Minibinder design against an HD domain-containing protein

The target was an HD domain-containing protein, from a family named for a metal-binding histidine and aspartate pair. Its site comprised two helical stretches and the loop leading into the second.

Target sequence: MLVTYTGKAFDYNNITKESICVDDIAHSLAHINRFVGHSSRPYSVGEHVLWCLYMAKELGYSTRLQLLTLIHDFEEAYTGDCPTPLKVLLPEFSVIAKKVENAIYEHIGIEPPTAEEKYLIKRIDLTMLAIEMRDLTLHAYHEFVDEHTYTDFLNSPNFDLNNVTFNIPRTLSMSVKHSYHQLMLELTLEGEK

Starting binder, 63 residues: GLEDRLRAFFDDDDPEVRALARYFASPLARVKSSPDERYREDYPDLLEYAVPFVEAHREQRRR

Backbone model:
Amino acid sequence: MLVTYTGKAFDYNNITKESICVDDIAHSLAHINRFVGHSSRPYSVGEHVLWCLYMAKELGYSTRLQLLTLIHDFEEAYTGDCPTPLKVLLPEFSVIAKKVENAIYEHIGIEPPTAEEKYLIKRIDLTMLAIEMRDLTLHAYHEFVDEHTYTDFLNSPNFDLNNVTFNIPRTLSMSVKHSYHQLMLELTLEGEK
Amino acid sequence: GLEDRLRAFFDDDDPEVRALARYFASPLARVKSSPDERYREDYPDLLEYAVPFVEAHREQRRR
């Protein structure tokens, strides 16, 4: 059983909407680095989802799709960020991760994404991955696994990284405190949805 | 102050800096006006994080 930041017991054998705590998620994601720590600077899951939200807002996505984009990796607060090449060797990991994901949708009170919404979120996530690979010098990621989905995306006629003007600061990480507070603001503020 | 510095980025000549500044400013405005004192107590800390981050981002883009 995991004891979370707020002192809550999380039982992987009994995952429900009551298992979920937004404060625990924001705290955890602000501390967990992507890419198993192999980026050129610390780069948290919290920073990643906040950049995905930024992109969703710039694309004019609805409030619902913005929220779905923000939370798309929130299950990692309970599972950690497991890279795809390792995850494919551990099918039971994906089963548990899906249960956490569903509990999060129920806890927040939002319907899971439709197929069309999943597609739009995936495009943001893949666009952000391309930016991350460019700006955070992620040579090691290319060496682990042939990522067919990512490679197909990069080569698609509808995507050109040279036209993407957004960049991620190469040396300055979004701090843990910044990520935590920004996530809590985006999830809990009244009055503007 | 920091609030004035953040708002000055709304007029930056770089559209990405303007967009980033507005992104961070939107929740700060809601925190400042929130009836929940807990959120108002966090407001100065959020400016202290956001303003230097936007400045670092802007400096990187000008190189």
């Amino acid at each position: 059983m995991l004891v979370t930041y707020t002192g809550k017991a999380f039982d992987y054998n009994n995952i429900t909407k009551e298992s979920i705590c937004v404060d625990d998620i924001a705290h955890s994601l602000a501390h967990i680095n992507r890419f198993v720590g192999h980026s050129s600077r610390p780069y948290s899951v919290g920073e990643h989802v906040l950049w995905c939200l930024y992109m969703a807002k710039e694309l004019g996505y609805s409030t619902r799709l913005q929220l779905l984009t923000l939370i798309h990796d929130f299950e990692e607060a309970y599972t950690g960020d497991c890279p795809t090449p390792l995850k494919v060797l551990l099918p039971e990991f994906s089963v548990i991760a899906k249960k956490v994901e569903n509990a999060i949708y129920e806890h927040i009170g939002i319907e899971p994404p439709t197929a069309e919404e999943k597609y739009l979120i995936k495009r943001i996530d893949l666009t952000m991955l391309a930016i991350e690979m460019r700006d955070l010098t992620l040579h090691a990621y290319h060496e682990f696994v042939d990522e067919h989905t990512y490679t197909d995306f990069l080569n698609s006629p509808n995507f050109d990284l040279n036209n993407v003007t957004f960049n991620i600061p190469r040396t300055l990480s979004m701090s843990v405190k910044h990520s935590y507070h920004q996530l809590m603001l985006e999830l809990t503020l009244e009055g503007e949805k | 102050g920091l609030e004035d510095r953040l708002r000055a980025f709304f007029d930056d000549d770089d559209p990405e800096v303007r967009a980033l500044a507005r992104y961070f400013a939107s929740p700060l405005a809601r925190v400042k006006s929130s009836p929940d004192e807990r959120y108002r107590e966090d407001y100065p800390d959020l400016l202290e994080y956001a303003v230097p981050f936007v400045e670092a981002h802007r400096e990187q883009r000008r190189r």

The binder used its helices 2 and 3 to face the target helix around W51 and Y54, the loop around P169, and the helix around H181. All structures and binding outcomes here were predictions, with no experiment behind them. Each candidate was made by mutating the parent, the best binder so far, and was compared with it.

1. The first candidate carried Y49P+Q60R, both in helix 3. Y49 had packed on target K177 and H178, while Q60 hydrogen-bonded to target N167 and the backbone of I168 and R170. When we introduced the pair, we saw much looser predicted binding, and no reliable pose emerged. Proline may have disrupted the helix, or arginine may have suited the loop poorly; the effects could not be separated.

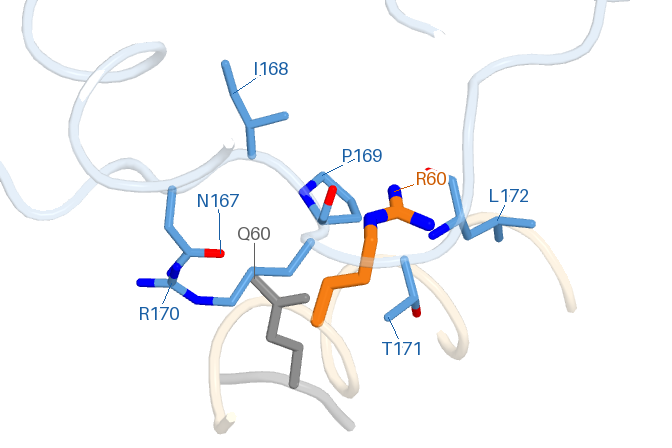
Q60R beside target N167 to L172, with the old side chain gray, the new one orange and target residues blue. The close-ups each come from a single predicted structure, whose polar contacts are dashed; the text goes by what most predictions agree on, which may be fewer bonds.

2. D42A shortened a helix 3 residue that had rested against target H181. As for D42A, it was predicted to bind far more loosely than the parent. The model could not place it with confidence. That modest contact hardly explained so large a loss.

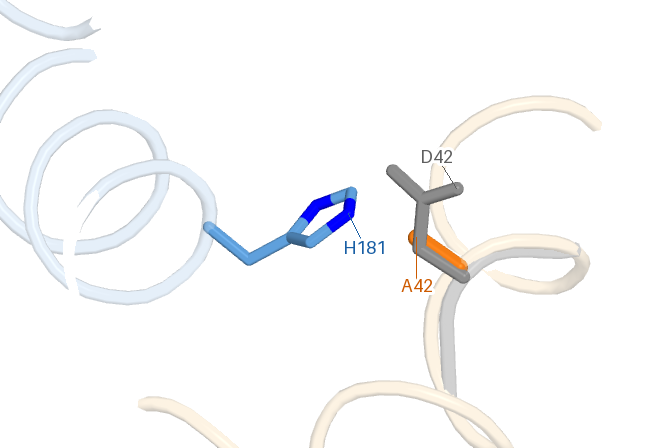
D42A beside target H181.

3. Y23L changed a helix 2 tyrosine that had packed on target L53, Y54 and K57 and hydrogen-bonded to the L50 backbone. Predicted binding after Y23L was much weaker, and the pose was uncertain. Leucine offered neither a broad ring nor a hydroxyl, and the site probably needed one or both.

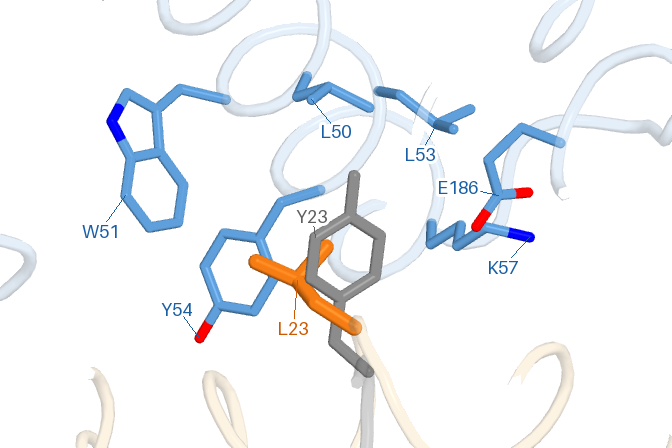
Y23L with target L50, L53, Y54 and K57.

4. L20Y+P27R altered helix 2, where L20 had lain against target W51 and P27 against target L185. The takeaway for the pair was that computed binding deteriorated sharply, leaving no dependable complex. Either larger side chain might have crowded its nonpolar contact, but neither was tried alone.

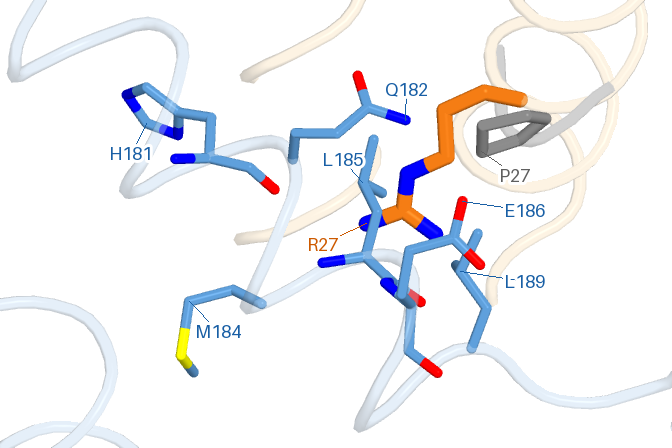
P27R near target H181, Q182 and L185.

5. R30Y replaced a helix 2 arginine that had packed on target L189 and formed a salt bridge with target E192. In this variant, predicted recognition of the target improved over the parent. Y30 lay on target M184 and L185, and binder Y39 gained a hydrogen bond to target Y180. The ring probably favored a somewhat different seating on this nonpolar patch, outweighing the lost charge pair. This candidate became the parent.

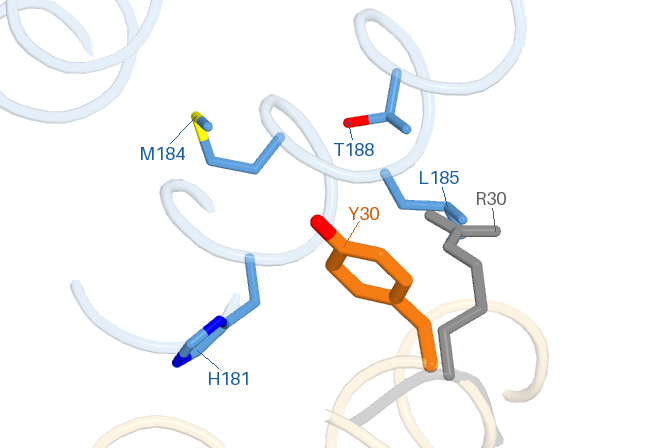
R30Y with target H181, M184, L185 and T188.

6. Y39E changed the helix 3 tyrosine that hydrogen-bonded to target Y180 and packed on Y180 and H181. According to the structural model, it greatly decreased binding. E39 only grazed H181, and binder Y49 lost contacts with target L172, S173 and M174. The ring had apparently helped to seat the whole helix, which a flexible carboxylate could not do.

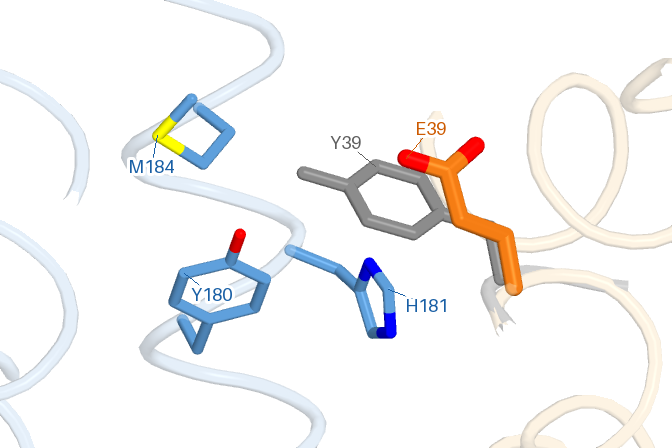
Y39E with target Y180, H181 and M184.

7. D45L+Y49F changed helix 3. In this parent, D45 formed a salt bridge with target K177, and Y49 lay along the target loop, hydrogen-bonding to the backbone of S173, M174 and S175. With both introduced, we saw far looser modelled binding and no trustworthy pose. Neither replacement could keep those polar bonds, although which loss mattered was unresolved.

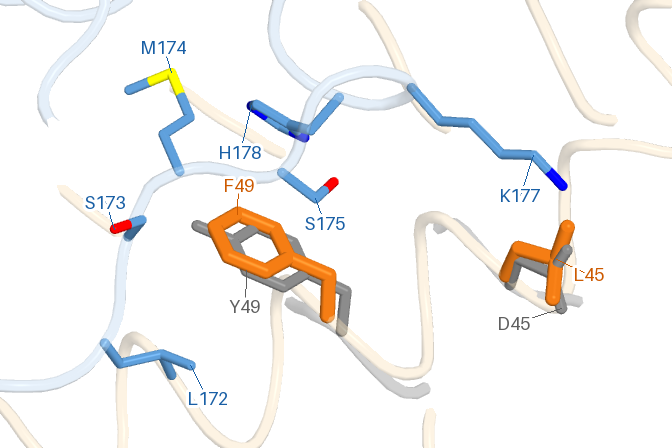
D45L+Y49F with target L172 to S175, K177 and H178.

8. S26V replaced a helix 2 serine that had only brushed target Q182, L185 and E186. This candidate was predicted to bind much more loosely. V26 packed on L185, but binder Y39 lost its hydrogen bond to target Y180, and binder Y49 lost some loop contacts. The branched side chain probably nudged the binder out of position, so a local gain cost contacts elsewhere.

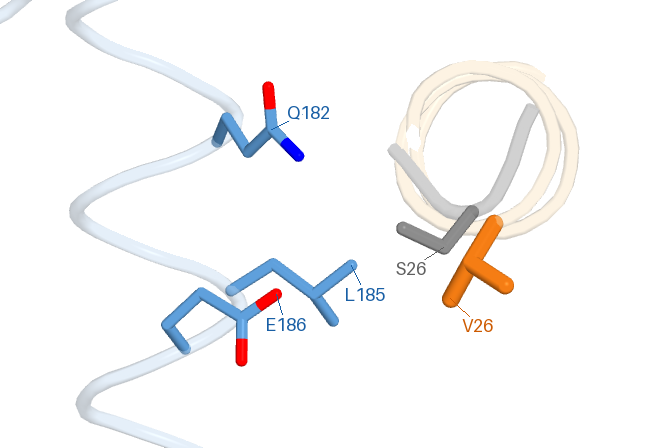
S26V with target Q182, L185 and E186.

9. Y23N+L46S changed both helices. Y23 had hydrogen-bonded to the target L50 backbone and packed on L50, Y54, K57 and Q182; L46 had packed on target K177, H178 and H181. Computed binding after these mutations was far weaker, with no convincing placement. Small polar residues presumably left gaps. The result agreed with Y23L but did not isolate either position.

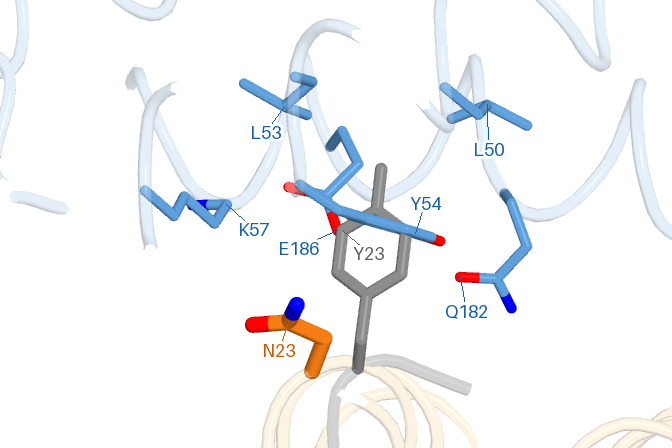
Y23N with target L50, Y54, K57 and Q182.

10. E16K+R61E reversed a charge on each helix. E16 had packed on and hydrogen-bonded to target Y54, close to the like-charged E58, and R61 had hydrogen-bonded to the target T165 backbone. The takeaway was that predicted binding deteriorated greatly, and the pose became unreliable. Any relief of repulsion near E58 was evidently insufficient. Glutamate could not donate the bond that R61 had made, one possible cause.

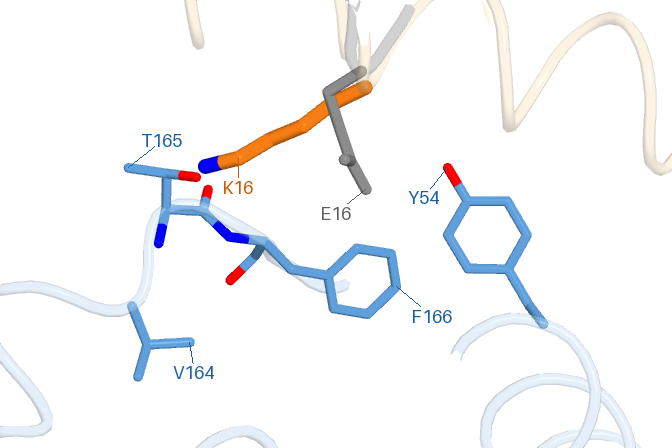
E16K with target Y54, V164, T165 and F166.

11. D42Y returned to position 42, where the current parent's aspartate formed a salt bridge with target K177 and a hydrogen bond to H181, packing on both. In this variant, predicted recognition was much poorer than in the parent. No secure pose was found. A bulky neutral ring probably fitted badly where a short acid had sat.

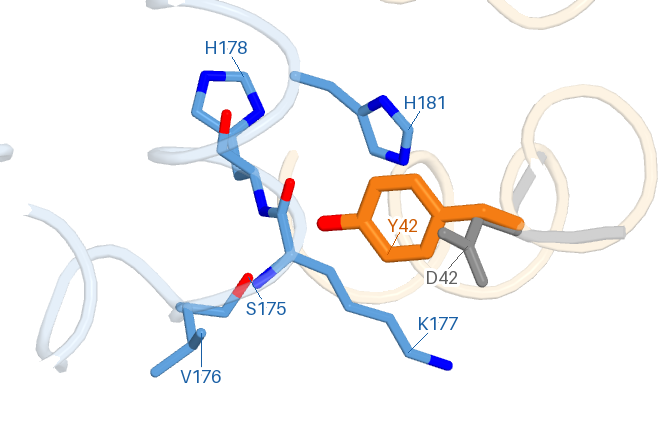
D42Y with target K177, H178 and H181.

12. D42I put a branched hydrocarbon at that same contact with target K177 and H181. According to the model, it sharply decreased binding, again without a credible pose. Small, aromatic and aliphatic replacements had now all fared badly, suggesting that the carboxylate itself mattered.

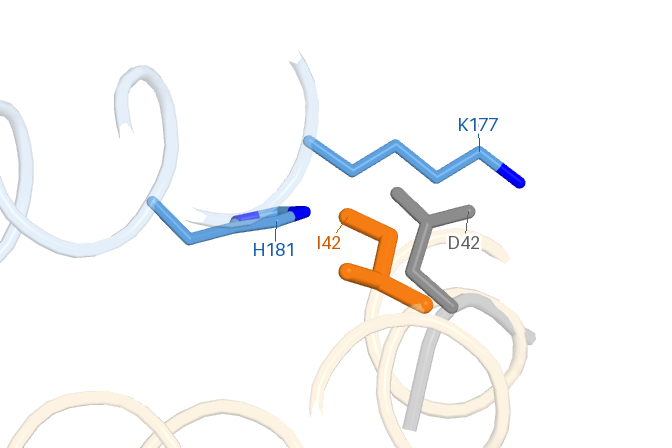
D42I with target K177 and H181.

13. E16A trimmed the helix 2 glutamate that bonded to target Y54 near E58. On introducing it, we saw roughly steady predicted binding. A16 scarcely reached Y54, so that contact seemed dispensable, or its loss was offset by reduced repulsion. The parent was retained.

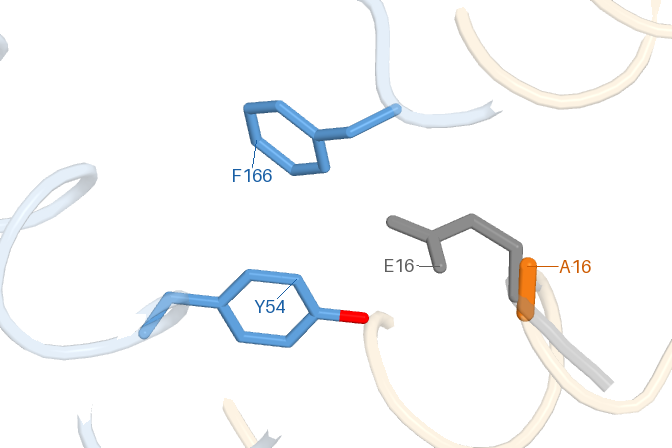
E16A with target Y54 and F166.

14. F24W+Y49A changed both helices. F24 had packed on target M174 and H178, and Y49 had packed and hydrogen-bonded along the target loop. The pair was predicted to bind more tightly than the parent. W24 reached target L50, W51 and Q182 as well, and its backbone hydrogen-bonded to H178, while A49 made little contact. Binder L20 gained packing on target Y54, S26 a hydrogen bond to Q182, and F53 packing on S173, though binder Y23 and H57 lost some packing. The indole probably filled the space between the target helices better, perhaps using room freed by alanine, but neither mutation could be credited alone. Both entered the new parent.

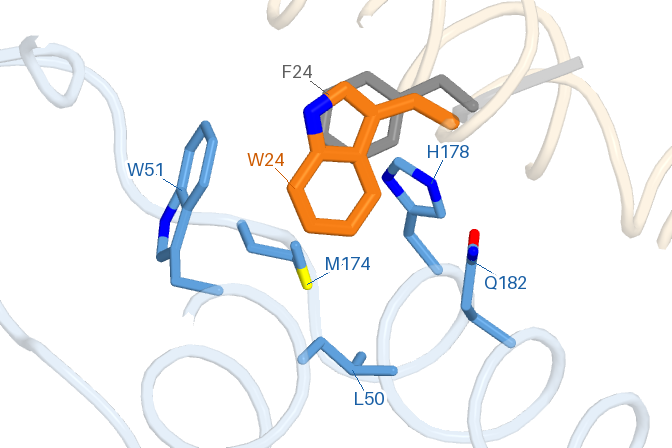
F24W with target L50, W51, M174, H178 and Q182.

15. D45E lengthened the helix 3 acid that packed on target K177 and formed a salt bridge with it. Modelled binding after D45E was much weaker, with no well-defined pose. Since the charge was preserved, side-chain length may have mattered, though the contacts did not explain the size of the drop.

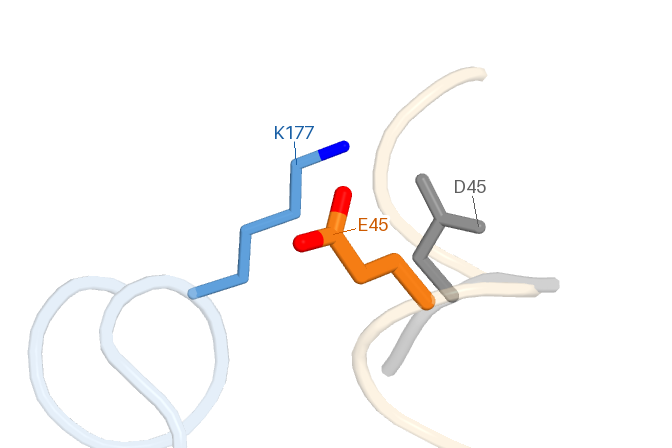
D45E beside target K177.

16. Y23F+Q60R changed the tyrosine bonded to the target L50 backbone and the glutamine bonded to target N167, I168 and R170. The takeaway was that predicted binding deteriorated badly, and the placement was doubtful. Phenylalanine kept the ring but lacked the hydroxyl, while arginine may have upset the loop hydrogen bonds. Either could have been responsible.

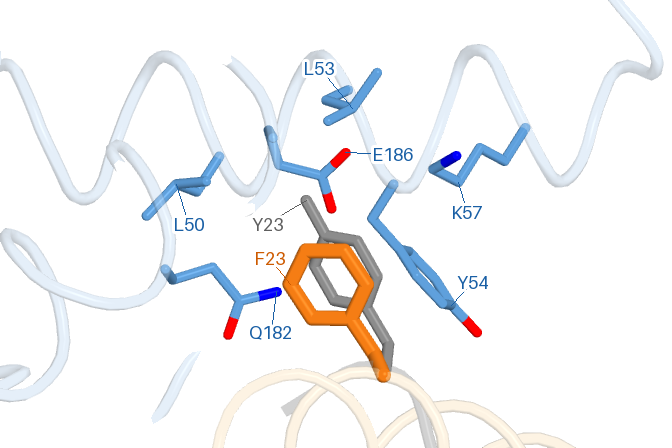
Y23F with target L50, L53, Y54 and K57.

The best design was candidate 14, carrying F24W+R30Y+Y49A. It had a confidently modelled interface and was predicted to bind far better than the starting binder.

Final binder: GLEDRLRAFFDDDDPEVRALARYWASPLAYVKSSPDERYREDYPDLLEAAVPFVEAHREQRRR

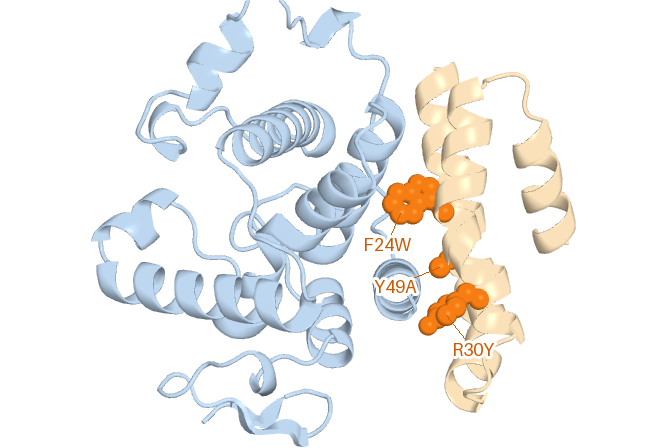
The final complex, with the target pale blue, the binder pale orange and the mutated side chains as orange spheres.

The predictions favored aromatic residues along the target helices: binder Y23 at target L50 and Y54, Y30 on L185, Y39 at Y180 and H181, and W24, paired with a small A49, between W51 and H178. They favored short acids, D42 and D45, facing target K177, and a small serine at binder position 26. Binder F53 and Q60 held the target loop in the final model, although neither was tested alone, and E16 tolerated alanine. The changes to avoid were removing the rings at 23 or 39, making 42 neutral, lengthening the acid at 45, and putting valine at 26.